User: The target is FliW, a flagellar assembly factor from Bacillaceae, and the binder is a nanobody.

Target sequence: MIIHTKFEETIEVDEKDIIHFEQGLPGFEDEKNFVLIPMEGTPFSTLQSVSTRELAFFTTNPFLFFKEYDFEIIKSVQEYLRIKDVSDVMIQVILTIHEPLEKSTANLQAPLVINYKENLAKQVVLLDTTYGTRHELNESNLMGQEG

Starting nanobody: EVQLVESGGGLVQAGGSLRLFCAASGFTVSNANLAWLRQAPGKRREWVADIIIFDFISYADSVKDRFTISRDNAKNTVSLQMNSLKPEDTAIYFCARRDNVELGGRYHEPEVYDYWGQGTQVTVSS

Computed backbone of the complex, before any changes:
Amino acid sequence: MIIHTKFEETIEVDEKDIIHFEQGLPGFEDEKNFVLIPMEGTPFSTLQSVSTRELAFFTTNPFLFFKEYDFEIIKSVQEYLRIKDVSDVMIQVILTIHEPLEKSTANLQAPLVINYKENLAKQVVLLDTTYGTRHELNESNLMGQEG
Amino acid sequence: EVQLVESGGGLVQAGGSLRLFCAASGFTVSNANLAWLRQAPGKRREWVADIIIFDFISYADSVKDRFTISRDNAKNTVSLQMNSLKPEDTAIYFCARRDNVELGGRYHEPEVYDYWGQGTQVTVSS
């Protein structure tokens, strides 16, 4: 299928790559279908709404920047997303981009938990955690020490 | 001190073209989050186009395919090429910068911009 992105791109998307958020996202509960579009050569992606061109989010794999990041996916969420094995799971976090780039922040309190085998996802708000919504990216981590 | 100075406004007939420039000082435009907004008489200020980090570009539906935003890192400027101008494009055009970009929520709202130029008048006669 053909979708139009927030950034004036027209992309062809295989229907099997559409990620379904059955409960939408907080604040966007009616938005059920998204595609994750990698930004070539960077650790970043956009999560683009299939139905609403103007709705997208910057995301990243948080484990690339926050080596100690860790949380439990509770059993009810595992069952909801039909997770059977840890290899089914992809984690993304929503970013607020800042200038300079190392001042950008990640929402570590509310990861996007994605079963990439079933293409089901949920934004999970972590309870009883010290993680916040605005963790700064580290310039040395962003530069990746040559990678 | 961050400063933005617009230029290139003027009077043009419908169907014509005009190029606006925004000169930046106090920061480099290369990775900055910059936008053009406009305010028509008696109307609220509205978003027109932006160019943000990673050179992502977006346009308001009313100007899509007629306007082109670009930046010149060597001159430290952002420009707005406006083609096929219509009388409804008549407005004061502002260059603005935002420190933070969150794509959802209030992305287009004027309140998200931290720095503004003084504006340049564009008048399109019918």

What is the site like?

Advisor: Target F7, M39, F44 and F58 form a hydrophobic patch, bordered by the charged K6, E8, R53 and E99. The nanobody meets it mainly through CDR2 and CDR3, with CDR3 also making backbone hydrogen bonds to target I97 and E99. Numbering is sequential along each chain, not an antibody scheme. All structures and effects on binding here are computed predictions, not measurements.

User: What's the verdict on G104A in the binder?

Advisor: Favourable: predicted binding improves. The CDR3 glycine only grazes target F28, L55, A56 and F57, whereas alanine rests against F28 and F57. Binder L103 also gains a backbone hydrogen bond to target K6. The added methyl probably fills a small hydrophobic gap. This variant becomes the best design so far.

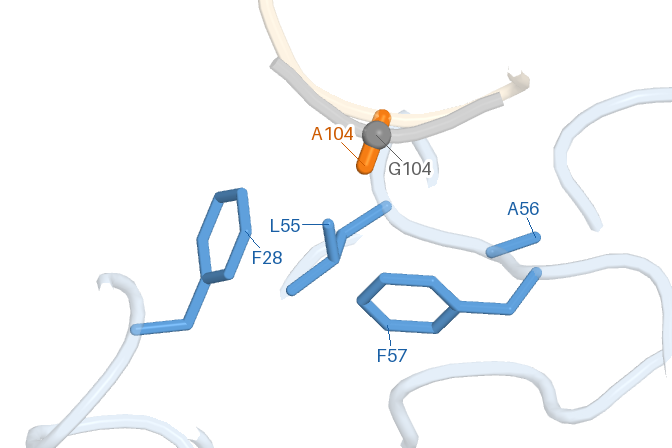
G104A, with the old residue in gray, the new in orange, and target F28, L55, A56 and F57 in blue. In every panel, a dashed line is a polar contact in that particular model; the description keeps to bonds found in a majority of the models.

User: Does adding Y107D tend to improve or spoil binding?

Advisor: It is predicted to spoil it. The CDR3 tyrosine lies against target K6, and aspartate forms a salt bridge there instead. Binder S58 gains a hydrogen bond to that lysine's backbone, but binder L103 loses its own bond to K6. The charge pair apparently cannot repay these losses, so tyrosine stays.

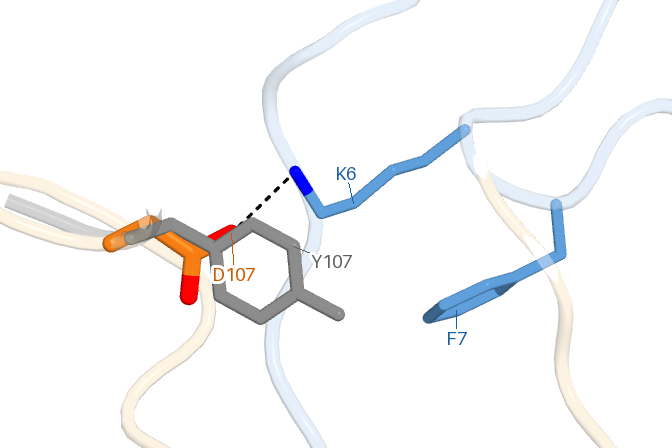
Y107D beside target K6 and F7.

User: Tag A104N against the best design so far: better, worse or tie.

Advisor: Worse, by a large predicted margin. Alanine touches target F28 and F57, but with asparagine the nanobody cannot be placed reliably. A larger, polar group plausibly suits this aromatic niche poorly.

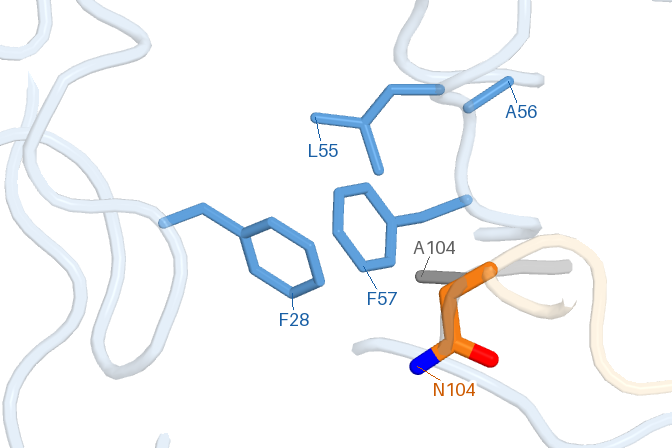
A104N among target F28, L55, A56 and F57.

User: Does F56V make a better or a worse binder?

Advisor: A far worse one, as modelled. The CDR2 phenylalanine contacts target F7, M39 and F58, while the valine variant has no dependable binding arrangement. Valine, short and branched near the backbone, may fail to reach that patch.

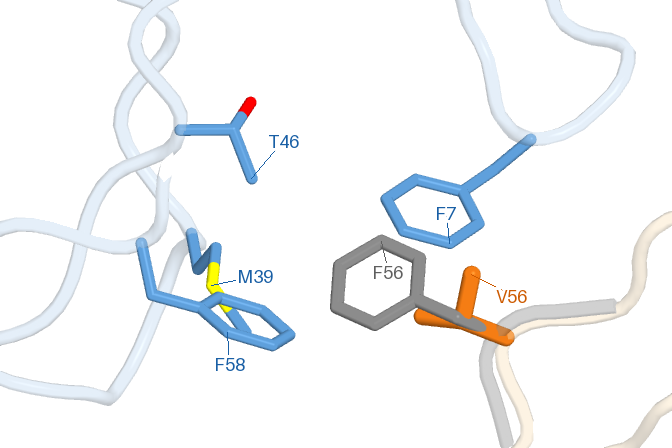
F56V laid onto the earlier design's pose, with target F7, M39, T46 and F58.

User: What's the verdict on S58R?

Advisor: Unfavourable, with much weaker predicted binding. The CDR2 serine only brushes target K6 and E8, and with arginine the nanobody's position is uncertain. Bulk or positive charge near target K6 could be responsible.

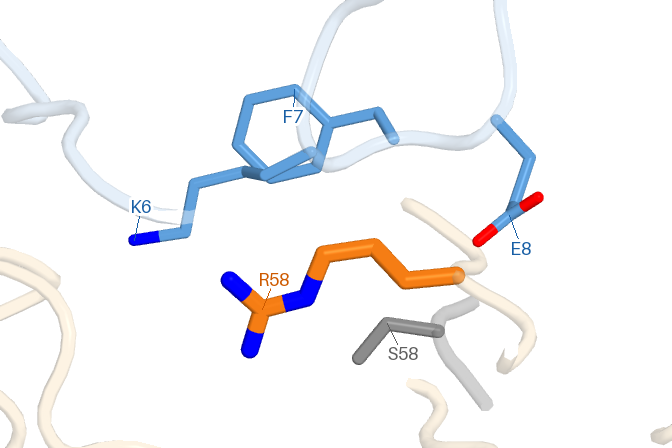
S58R near target K6, F7 and E8.

User: Does L103Y tend to improve or spoil binding?

Advisor: It is expected to spoil it badly. This CDR3 leucine nestles among target K6, F7, A56, F57 and F58, with a backbone hydrogen bond to K6. Tyrosine yields no trustworthy complex, perhaps because its rigid ring cannot fit there.

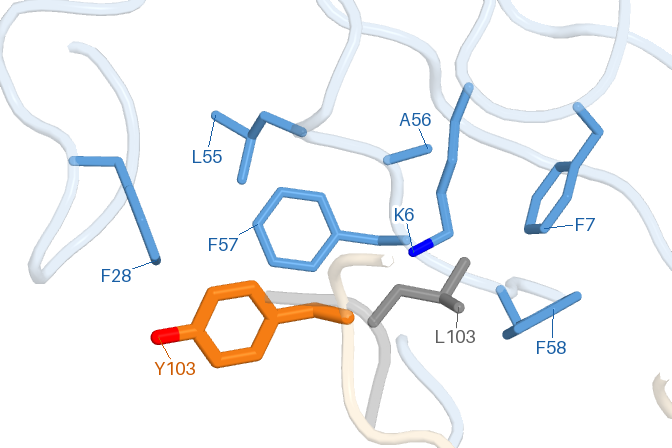
L103Y with target K6, F7, F28, L55, A56, F57 and F58.

User: Tag N33L: better, worse or tie.

Advisor: Worse, and sharply so in the prediction. The CDR1 asparagine hardly meets target E99, yet leucine leaves the binding geometry unresolved. So faint a contact does not explain the loss.

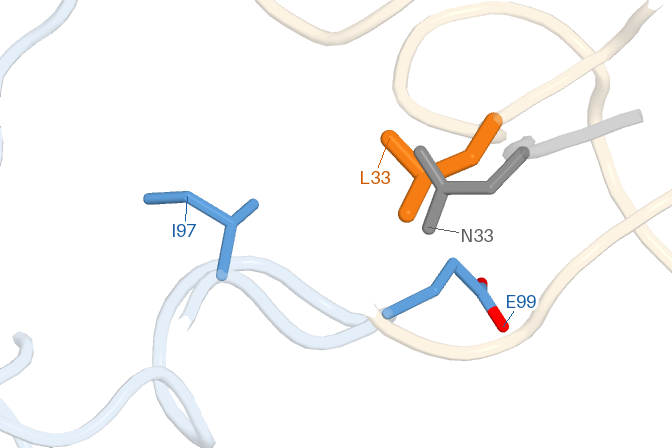
N33L near target I97 and E99.

User: Is the binder better or worse with D99Y?

Advisor: Much worse, by prediction. Binder D99 in CDR3 pairs backbone to backbone with target E99, and the tyrosine variant cannot be positioned with confidence. That bond does not use the side chain, so aspartate may matter by supporting the loop's shape.

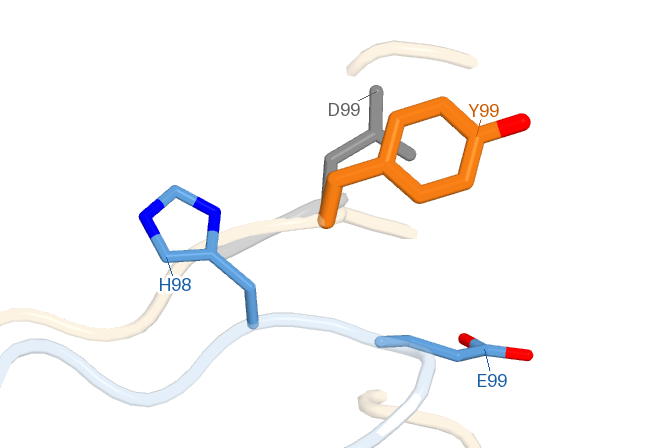
D99Y beside target H98 and E99.

User: What's the verdict on F56L?

Advisor: Favourable: modelled binding improves. Leucine keeps phenylalanine's contacts with target F7 and F58, though it loses M39 here. Given the valine result, the position seems to need hydrophobic reach, and leucine may supply it with an easier fit than a ring. F56L joins G104A in the best design so far.

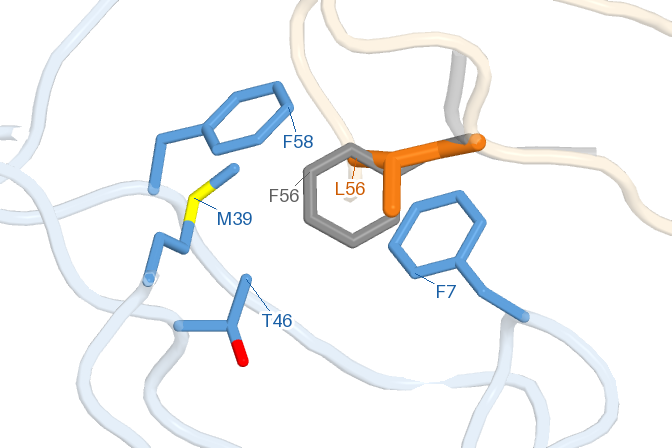
F56L with target F7, M39, T46 and F58.

User: Does Y59H tend to improve or spoil binding?

Advisor: It tends to improve it in the prediction. Like tyrosine, histidine at this CDR2 position lies against target E8 and makes a backbone hydrogen bond to it. It also adds a further hydrogen bond there, which may outweigh binder K64 losing its salt bridge to the same glutamate. Y59H is carried forward.

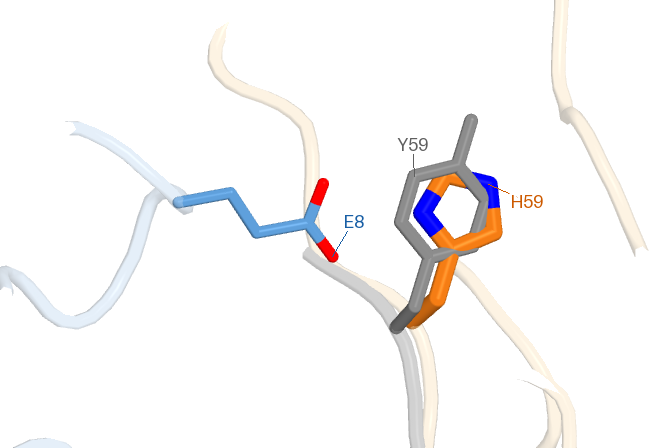
Y59H beside target E8.

User: Tag Y107D on this updated design: better, worse or tie.

Advisor: Worse, as predicted before. Aspartate again trades the ring's contact with target K6 for a salt bridge, and binder L103 again loses its backbone hydrogen bond to that lysine. Opposite charge alone seems insufficient here, and tyrosine stays.

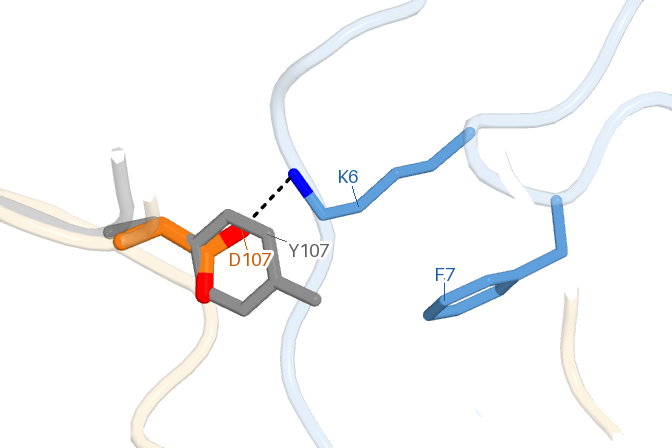
Y107D with target K6 and F7.

User: Does L103W make a better or a worse binder?

Advisor: A far worse predicted binder. Leucine fits among target K6, F7, A56, F57 and F58, whereas tryptophan gives no credible placement. As with tyrosine, an oversized ring is the likely problem.

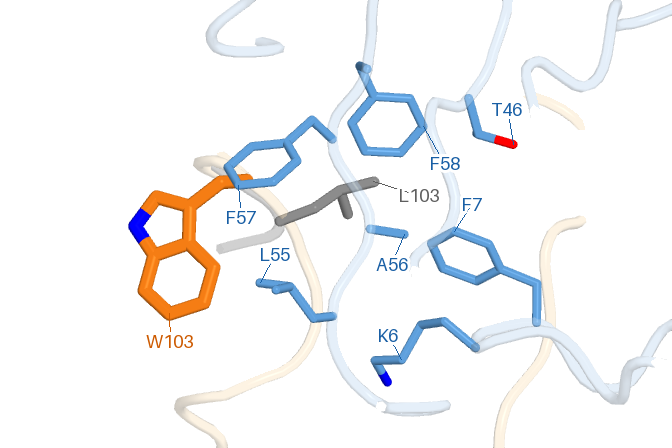
L103W among target K6, F7, T46, L55, A56, F57 and F58.

User: What's the verdict on A104L?

Advisor: Unfavourable, with far weaker computed binding. In the best design so far, alanine contacts target F28 and F57 and shares a backbone hydrogen bond with target A56. Leucine merely skims target L55 and A56, and binder L103 loses its bond to target K6. Since asparagine also fares badly, size appears to be the limit, whatever the polarity.

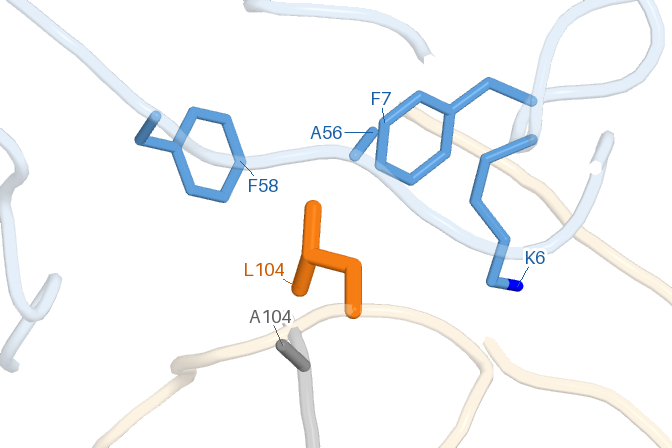
A104L, with the old binder laid onto the new pose, near target K6, F7, A56 and F58.

User: Does N100E tend to improve or spoil binding?

Advisor: It is predicted to improve it. Glutamate keeps this CDR3 position's contacts with target T96 and H98 and adds a salt bridge to target R134, probably thanks to its extra length and negative charge. Binder F54 loses contact with target L101, apparently a tolerable cost. N100E enters the best design so far.

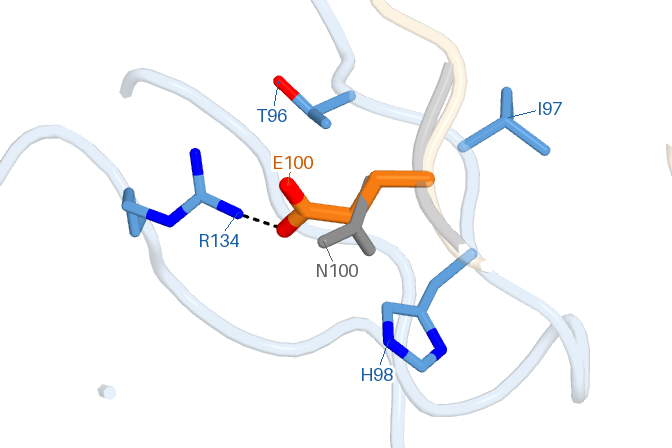
N100E with target T96, I97, H98 and R134.

User: Tag L103Y on this background: better, worse or tie.

Advisor: Worse, again with a large predicted loss. Of leucine's target contacts, tyrosine retains only F57, and the backbone hydrogen bond disappears. Binder S58, A104 and Y107 also lose contact with target E8, F57 and K6, respectively, suggesting that a misfit here disturbs the wider interface.

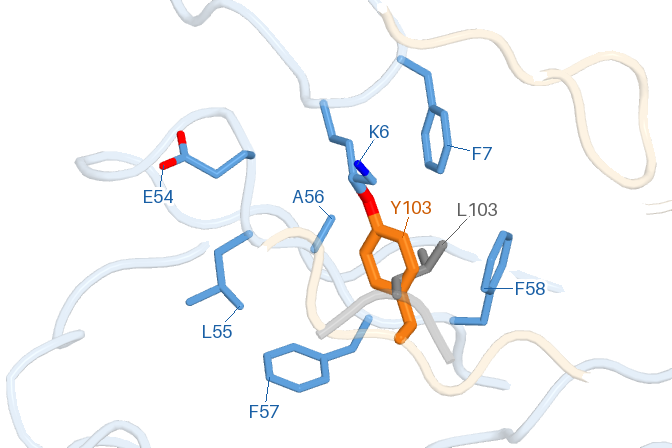
L103Y near target K6, F7, E54, L55, A56, F57 and F58.

User: Is the binder better or worse with S58Y?

Advisor: Worse, according to the prediction. Serine now sits against target E8, and tyrosine exchanges that for target K6, F7 and R53. These contacts do not clearly explain the decline, but together with the arginine result it suggests a preference for a small residue. Serine stays.

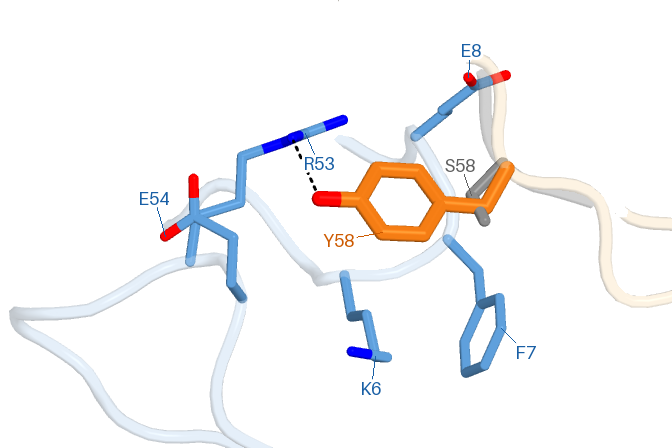
S58Y with target K6, F7, E8, R53 and E54.

User: What's the verdict on H59R?

Advisor: Neutral: predicted binding is about the same. Arginine keeps the close contact and backbone hydrogen bond with target E8 and replaces histidine's additional hydrogen bond with a salt bridge. Binder S58 loses its contact with that glutamate, so the changes may cancel. Histidine is retained.

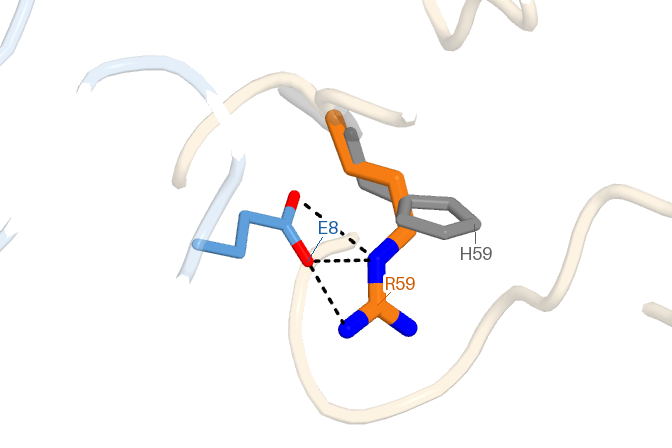
H59R beside target E8.

User: Does N31H tend to improve or spoil binding?

Advisor: It seems to do neither in the prediction. Both residues at this CDR1 position make only glancing contact with target E99, which probably leaves little to gain or lose. The substitution is not kept.

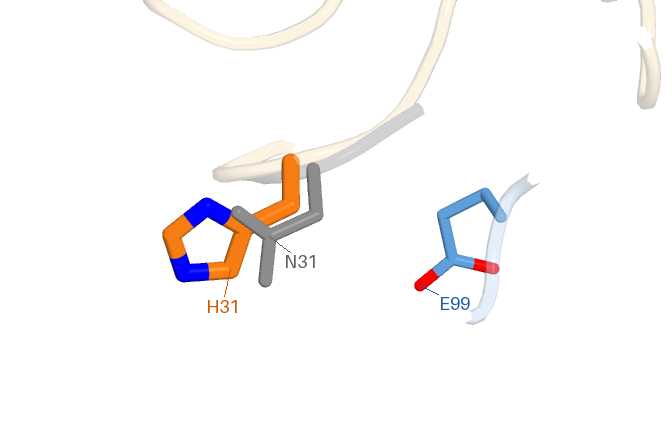
N31H near target E99.

User: Which design is best overall?

Advisor: The variant with F56L+Y59H+N100E+G104A. Its predicted binding is far better than the starting design's, and its interface is modelled with confidence.

Its sequence: EVQLVESGGGLVQAGGSLRLFCAASGFTVSNANLAWLRQAPGKRREWVADIIIFDLISHADSVKDRFTISRDNAKNTVSLQMNSLKPEDTAIYFCARRDEVELAGRYHEPEVYDYWGQGTQVTVSS

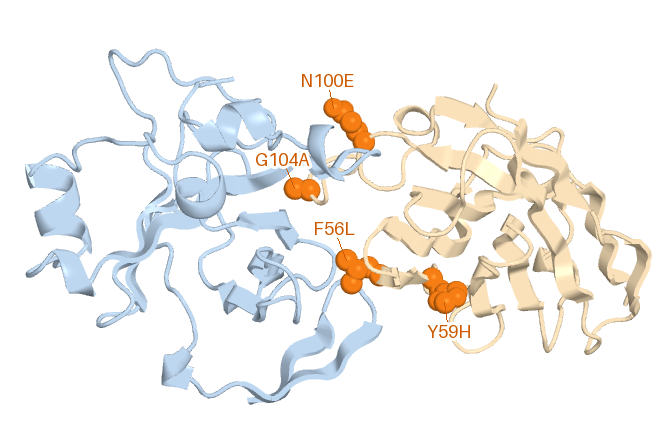
The whole final complex, with the target in pale blue, the binder in pale orange and the side chains that differ from the start as orange spheres.

User: What does this target want from a binder?

Advisor: The predictions favour a closely fitted hydrophobic centre. Binder I52, F54, L56, V101 and L103 cover the patch around target F7, M39 and F58, although I52, F54 and V101 are not varied here. Leucine is the best residue tried at binder positions 56 and 103, and alanine at 104. Binder D99 and V101 supply backbone hydrogen bonds to target E99 and I97.

Around that centre, they favour specific polar partners: glutamate at binder position 100 for target R134, and histidine, or comparably arginine, at binder position 59 for target E8. A salt bridge is no guarantee, since tyrosine at binder position 107 suits target K6 better than aspartate does.

In the binder, the predictions argue against large aromatics at 103, residues bigger than alanine at 104, valine at 56 and bulky replacements for S58. They also favour keeping N33 over leucine and D99 over tyrosine, even though the contacts do not show why.